# Reviewing a nanobody against a DUF559 domain-containing protein

The site on this DUF559 domain-containing protein mixes aromatic and aliphatic side chains with acidic and other polar groups, spread over helices, strands and loops. A binder has to cover the greasy surfaces without leaving buried polar atoms short of hydrogen-bond partners.

Target sequence: MYPWDKLPQNNRLKVYARELRKSGNLSEVLLWQELKAKQLLGFKFDRQKIIGHYIVDFYCHSLGVVIEVDGYSHDFKVAYDAERESYLRQYQLQVIHILDQDVKRNLQGVMDYLKCVLAFRLQSIDGRYMPRI

Starting nanobody: QVQLQESGGGLVQAGGSLRLSCAAAGRTLLVDGMGWFRQAPGKEREFVGTMRLIIGSTYYADSVKGRFIISRDNAKNTVYLQMNSLKPEDTAVYYCAASRLGSGGVGRVDYWGQGTQVTVSS

Predicted complex (target, then binder):
């Protein structure tokens, strides 16, 4: 049983999450076309997943992974939304940040990166697990 | 454990150029980001630029954009910082920085080099 098996719900956000799924920006649309239907290593992703007070861009339940598509930041400080990050990490979720520009300019490179990160995450969440590679 | 070794620092006149190198050693297969920070006397360490090694993209602070260029030598686990049109304001200790694959958000640094002094005289 993983800490993210019991994520908090929030019915007040259901309408907002539904609207976000209809109106995703280009980078979110492009990334979803690669993630949907278990295309990435067989993992299922949900779009605009409600986790307590927040709605995250993409979520993989089996790995406890959140993917966030971020705008460019020239100062590269980690704590731009420290409350959001801390909230998600309290459930031991891994939050992967992908730059909007990287999705638009090199989607294949982003997908190669995600393959590596997800494979590493799978190994790390269960030390006794021996994946077929 | 990843070790980072900078080289190429020194004294240069304003308007000149200098090229820094950062070589990574150790468990380098999991390094995905390499870049540069700098710290001038009395100031906080600030971001200069970075390269995403798997994706191949580069990003720069506004203060150096168009003047500094990050490149790499894939065969040697080495990243370079070509610094052109140098100004006295670029005077600082320059640190190589690296991030592990899967370490978290953009701009996270997992490993630091020791730093190399760059001094730009007027």
């Amino acid at each position: 049983m993983y800490p993210w098996d019991k994520l908090p719900q929030n019915n007040r956000l259901k309408v907002y999450a539904r609207e976000l799924r209809k109106s995703g920006n280009l980078s979110e649309v492009l990334l979803w076309q690669e993630l949907k239907a278990k295309q990435l290593l067989g993992f299922k992703f949900d779009r605009q997943k409600i986790i307590g007070h927040y709605i995250v861009d993409f979520y993989c339940h089996s790995l406890g992974v959140v993917i966030e598509v971020d705008g460019y930041s020239h100062d590269f400080k980690v704590a731009y939304d420290a409350e959001r990050e801390s909230y998600l990490r309290q459930y031991q979720l891994q939050v992967i940040h992908i730059l909007d520009q990287d999705v638009k300019r090199n989607l294949q490179g982003v997908m190669d990166y995600l393959k590596c990160v997800l494979a590493f995450r799978l190994q790390s969440i269960d030390g006794r697990y021996m994946p077929r590679i | 454990q990843v070790q980072l070794q900078e080289s190429g620092g020194g004294l240069v006149q304003a308007g000149g150029s200098l090229r820094l190198s950062c070589a990574a050693a150790g468990r380098t297969l999991l390094v995905d980001g390499m870049g540069w920070f700098r710290q001038a006397p009395g100031k906080e360490r600030e971001f200069v630029g970075t390269m995403r090694l798997i994706i191949g993209s580069t990003y720069y602070a506004d203060s150096v954009k168009g003047r500094f260029i990050i490149s790499r030598d894939n065969a040697k686990n080495t990243v370079y910082l070509q610094m052109n049109s140098l100004k006295p304001e670029d005077t600082a200790v320059y640190y190589c920085a690296a991030s592990r694959l899967g370490s978290g958000g953009v701009g996270r640094v997992d490993y630091w080099g020791q730093g190399t002094q760059v001094t730009v005289s007027s």

None of these binders has been made or assayed; all structures and binding effects are predictions. Numbering runs sequentially along each chain, not by an antibody scheme, and residues belong to the binder unless marked as the target's. Each mutant is built on and compared with the reference, the best design so far, which is initially the starting nanobody.

## Mutant 1

Owing to Asp32 to Gln and Thr50 to Tyr, the complex is predicted to weaken. In the reference, Asp32 of CDR1 rests against target Tyr113, and Thr50 of CDR2 against target Phe76. Tyrosine may be too bulky at position 50, but the mutant has no reliable pose to show it.

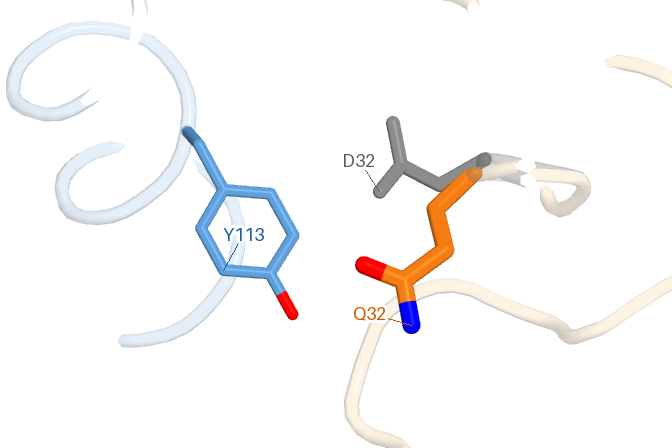
Asp32 to Gln, overlaid on the reference pose, with the old side chain gray, the new one orange and target Tyr113 blue. Only one of the repeated predictions is pictured each time, with dashes for its possible hydrogen bonds; the text follows the consensus of the predictions, so the two can differ.

## Mutant 2

Were the binder to take on Asp32 to Phe, Arg52 to Tyr, Tyr59 to Phe and Gly102 to Phe, the expected result would be a loss of binding. The mutant cannot be placed with confidence. Its CDR2 substitutions remove the groups that form Arg52's salt bridge and Tyr59's hydrogen bond to target Asp102, though the new rings in CDR1 and CDR3 could also be responsible.

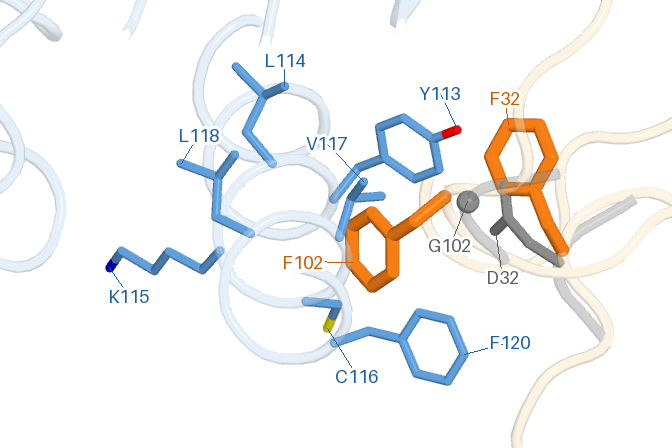
Gly102 to Phe and Asp32 to Phe, overlaid on the reference pose near target Tyr113, Val117 and Phe120.

## Mutant 3

The predicted effect of Leu29 to Phe, Arg52 to Lys, Ile54 to Phe and Val106 to Thr on binding is favorable. In CDR1, Phe29 reaches target Phe120, where leucine had no lasting contact. In CDR2, Phe54 keeps target Tyr113 and adds target Cys116, while neighboring Ile55 gains packing against target Asn106.

Position 52 exchanges its salt bridge for contact with target Leu99, and position 106 in CDR3 shifts from target Phe76 to target His97. Broader aromatic coverage of the helix plausibly outweighs the lost charge pair. All four substitutions pass into the new reference.

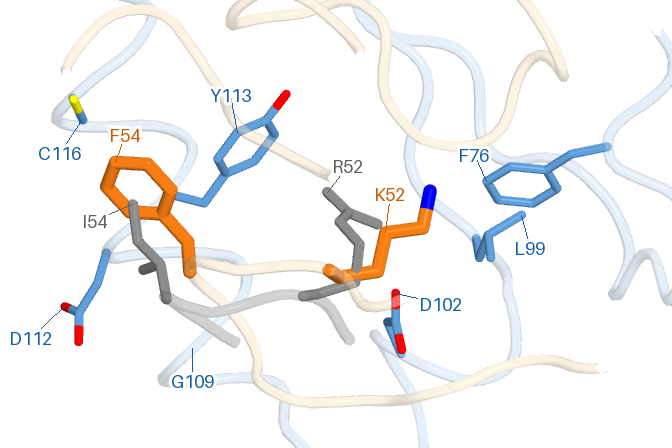
Arg52 to Lys and Ile54 to Phe, with target Leu99, Asp102, Tyr113 and Cys116.

## Mutant 4

Phe54 to Ile with Ile55 to Leu makes predicted binding much weaker. No dependable pose emerges. In the reference, Ile55 fits against target Asp102, Asn106 and Val110. Since the starting design docks with Ile54, leucine's different branching is suspect, although losing the ring that reaches target Cys116 may add to the cost.

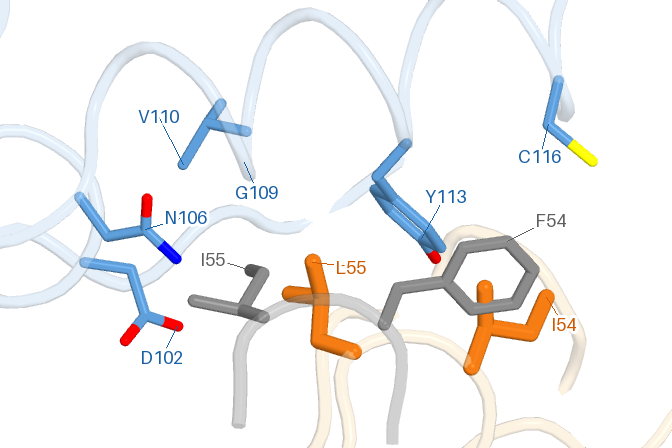
Ile55 to Leu and Phe54 to Ile, with target Asn106, Val110, Tyr113 and Cys116.

## Mutant 5

With Leu30 to Asp and Gly107 to Phe, the modelled grip on the target tightens. Phe107 in CDR3 lies against target Phe76, which glycine only grazes. This aromatic contact seems to outweigh the losses: position 30 lets go of target Phe120, and Lys52 draws back from target Leu99. The mutant becomes the reference.

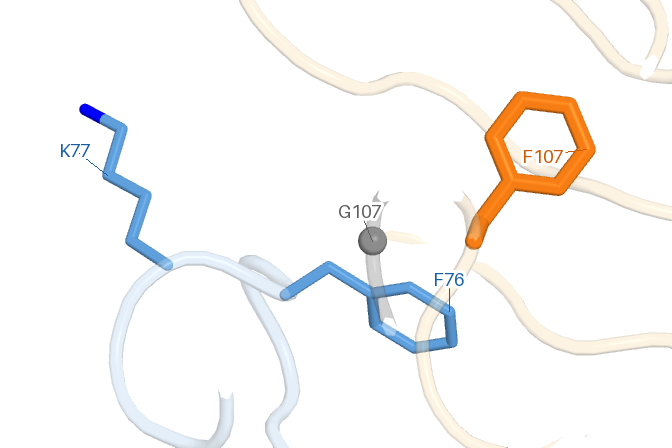
Gly107 to Phe, with target Phe76 and Lys77.

## Mutant 6

After Phe29 to Tyr, Tyr59 to Phe, Leu101 to Met and Thr106 to Val, computed affinity is reduced. Tyr29 still meets target Phe120, Met101 adds target Cys116, and position 106 gives up only glancing contacts. The likelier cost is Phe59, which loses the hydrogen bond to target Asp102 and packing against target Phe76 and Asp102. Tyr60's backbone hydrogen bond to target Tyr72 also disappears, while Lys52 regains target Leu99.

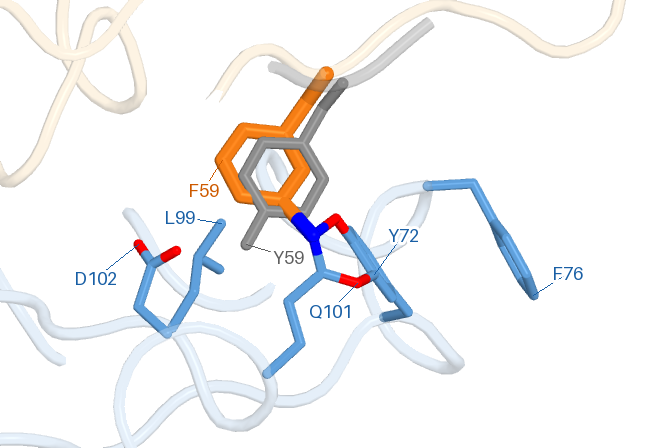
Tyr59 to Phe, with target Tyr72, Phe76, Leu99, Gln101 and Asp102.

## Mutant 7

Owing to Ile55 to Phe, Gly102 to Leu, Gly105 to Leu and Phe107 to Ala, the modelled complex weakens greatly. Its geometry is uncertain. In the reference, both CDR3 glycines hydrogen-bond backbone to backbone with target His97, a close approach that leucines may obstruct. The mutant also enlarges the well-packed residue 55 and removes Phe107's ring from target Phe76.

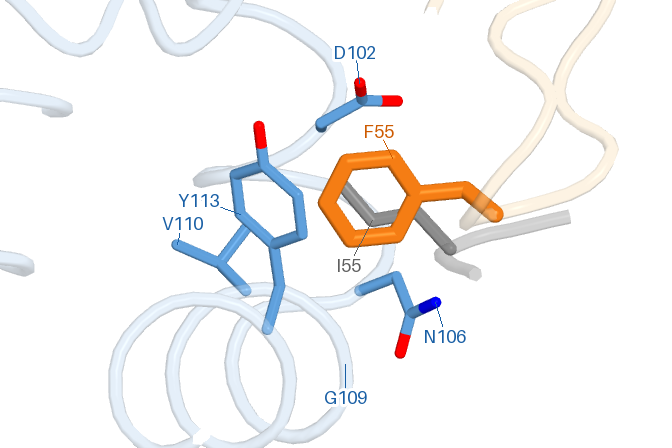
Ile55 to Phe, with target Asp102, Asn106, Val110 and Tyr113.

## Mutant 8

Were the binder to adopt Ser57 to Asp and Gly105 to Asp, predicted binding would fall sharply. Ser57 in CDR2 hydrogen-bonds to target Asp102, so aspartate there would probably be repelled. Asp105 may also disturb the backbone pairing with target His97. Without a trustworthy pose, both explanations remain inferences.

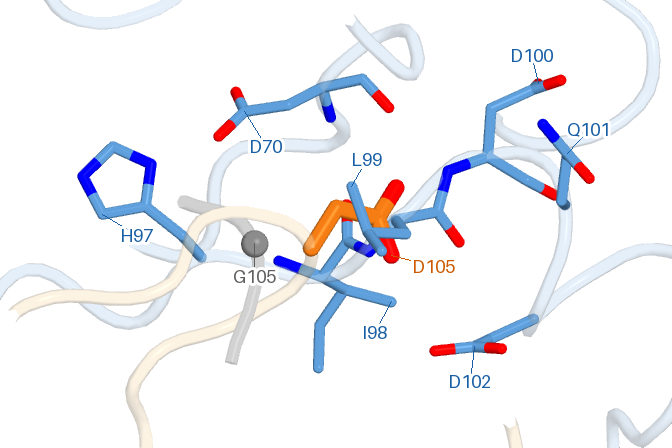
Gly105 to Asp, overlaid on the reference pose near target Asp70, His97 and Leu99.

## Mutant 9

The computed effect of Asp30 to Ser, Lys52 to Asn, Gly102 to Arg and Val109 to Pro on binding is strongly detrimental. No clear binding mode results. Of the replaced residues, only Gly102 is firmly engaged, through backbone hydrogen bonds to target His97 and Tyr113, so a long, charged arginine there is the leading suspect.

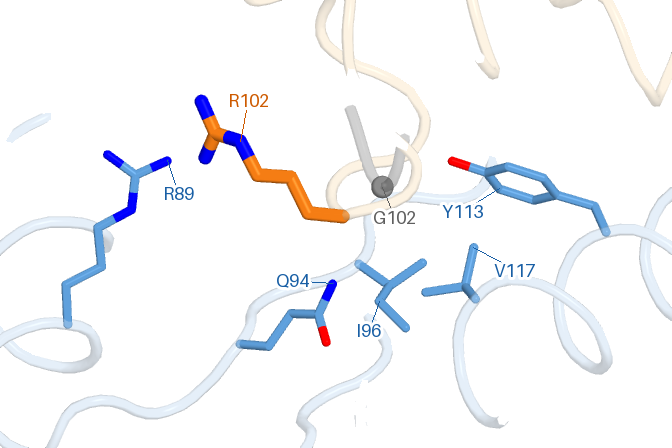
Gly102 to Arg, with target Gln94, Ile96, Tyr113 and Val117.

## Mutant 10

Asp30 to Ile with Ser99 to Gly makes expected binding far weaker. The mutant docks unconvincingly, yet neither original residue steadily touches the target, so contacts do not explain the result. Glycine at position 99 might make the base of CDR3 too flexible.

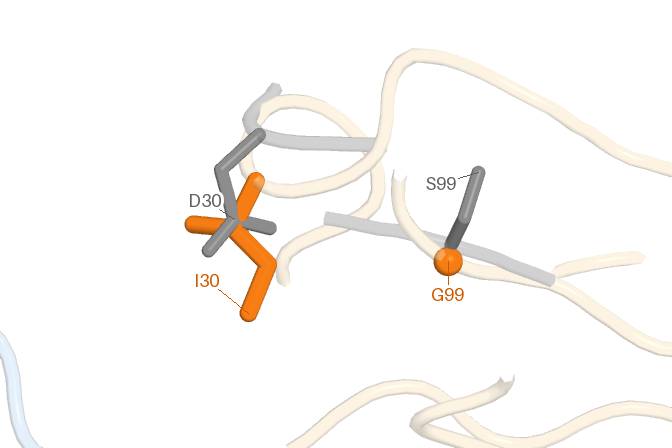
Asp30 to Ile and Ser99 to Gly, overlaid on the reference pose, with no target residue near enough to draw.

## Mutant 11

With Lys52 to Glu, Phe54 to Asn, Leu101 to Phe and Arg108 to Trp, the predicted grip loosens severely. The pose is unresolved, and several causes are plausible. Glu52 brings negative charge near target Asp102, and Asn54 withdraws a ring from target Tyr113 and Cys116. In CDR3, larger rings may not fit where Leu101 meets the target helix and Arg108 meets target Tyr80.

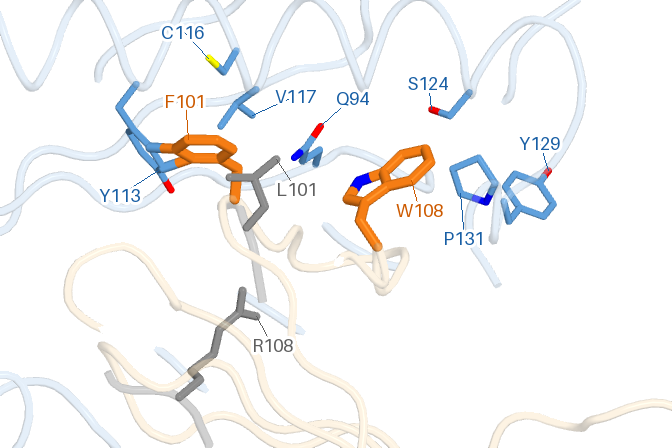
Leu101 to Phe and Arg108 to Trp, with target Gln94, Tyr113, Val117 and Tyr129.

## Mutant 12

After Tyr59 to His and Ser103 to Phe, predicted affinity is greatly reduced. No reliable arrangement is found. Tyr59 spans target Tyr72, Phe76, Leu99, Gln101 and Asp102, and the smaller histidine probably cannot match both its packing and its hydrogen bond. Phe103 could also crowd CDR3 where serine just brushes target His97 and Tyr113.

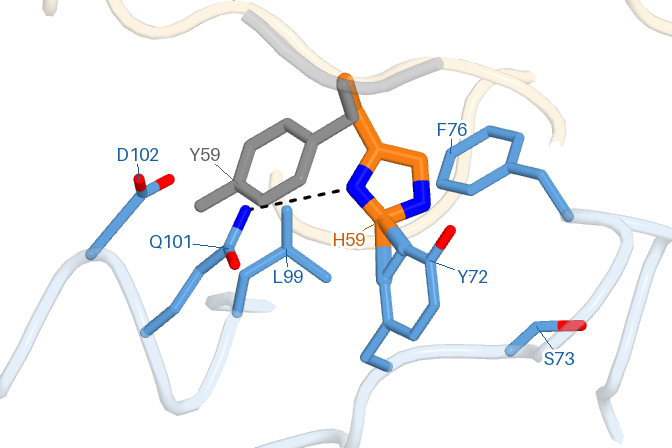
Tyr59 to His, with target Tyr72, Phe76, Leu99, Gln101 and Asp102.

## Mutant 13

Owing to Asp30 to Leu, Lys52 to Arg, Ser99 to Gly and Phe107 to Gly, the complex is expected to weaken drastically. It has no credible pose, although every substitution except Gly99 restores a starting residue. That again points to position 99, with the removal of Phe107 from target Phe76 a likely further cost.

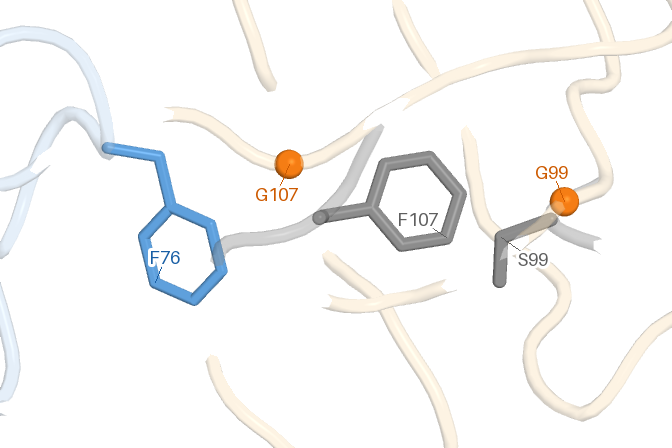
Phe107 to Gly and Ser99 to Gly, overlaid on the reference pose, with target Phe76.

## Mutant 14

Were the binder to carry Lys52 to Leu and Tyr59 to Phe, the result would be a large loss of predicted binding. Leu52, like lysine, only skims target Leu99 and Asp102. Phe59 again loses target Phe76 and Asp102, including the hydrogen bond, while Ile55 loses target Val110 and its backbone hydrogen bond to target Asn106. Tyr59's hydroxyl may therefore help seat CDR2, although it is not changed alone.

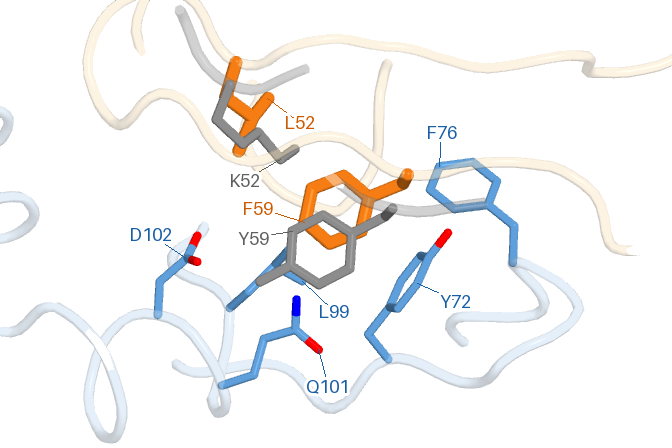
Tyr59 to Phe and Lys52 to Leu, with target Tyr72, Phe76, Leu99 and Asp102.

## Mutant 15

The modelled effect of Asp30 to Ile and Val109 to Pro on binding is favorable. Ile30 restores hydrophobic contact with target Phe120. Pro109 has no stable contact but may shape CDR3, where new backbone hydrogen bonds link Ser103 to target Tyr113 and Gly104 to target Leu99. Arg108 no longer sits near the like-charged target Arg89, though Leu101 loses target Tyr113.

Both substitutions are kept. Their showing here suggests that the setbacks in mutants 9 and 10 come from the substitutions accompanying them.

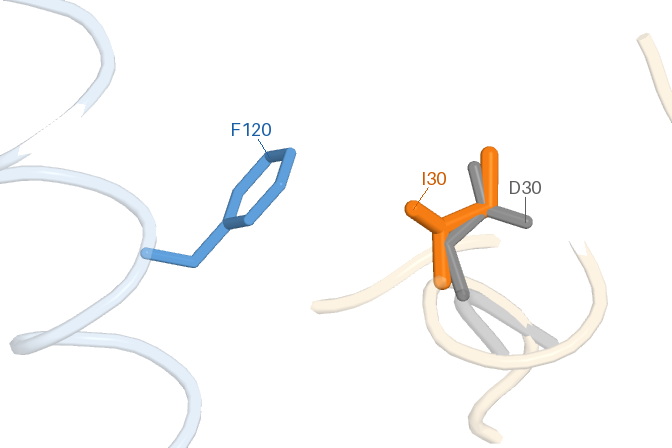
Asp30 to Ile, with target Phe120.

## The resulting design

Mutant 15 is the best overall and is predicted to bind far better than the start. It combines Leu29 to Phe, Leu30 to Ile, Arg52 to Lys, Ile54 to Phe, Val106 to Thr, Gly107 to Phe and Val109 to Pro.

Final sequence: QVQLQESGGGLVQAGGSLRLSCAAAGRTFIVDGMGWFRQAPGKEREFVGTMKLFIGSTYYADSVKGRFIISRDNAKNTVYLQMNSLKPEDTAVYYCAASRLGSGGTFRPDYWGQGTQVTVSS

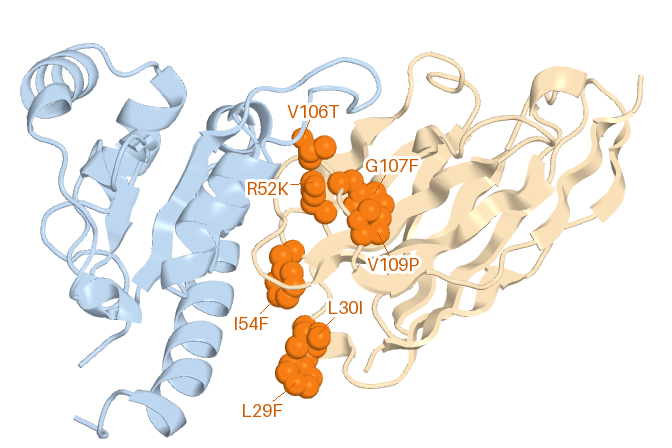
The final complex, with the target pale blue, the binder pale orange and side chains that differ from the start as orange spheres.

## What this target asks of a binder

The predictions favor hydrophobic cover for the target's aromatic patches: Phe29, Ile30 and Leu101 around target Phe120, Phe54 against target Tyr113 and Cys116, and Phe107 against target Phe76. They favor hydroxyl donors at Ser57 and Tyr59 for target Asp102, with isoleucine alongside at position 55. Glycines at 102, 104 and 105 appear to let CDR3 pair with the target strand at His97 and Leu99, perhaps supported by Ser99 and Pro109 of the binder.

Because every mutant combines substitutions, these individual roles are inferred. Within that limit, the predictions argue against bulky residues in the binder's 102–105 stretch, acidic side chains facing target Asp102, glycine at position 99, and replacing Ile55 or Tyr59.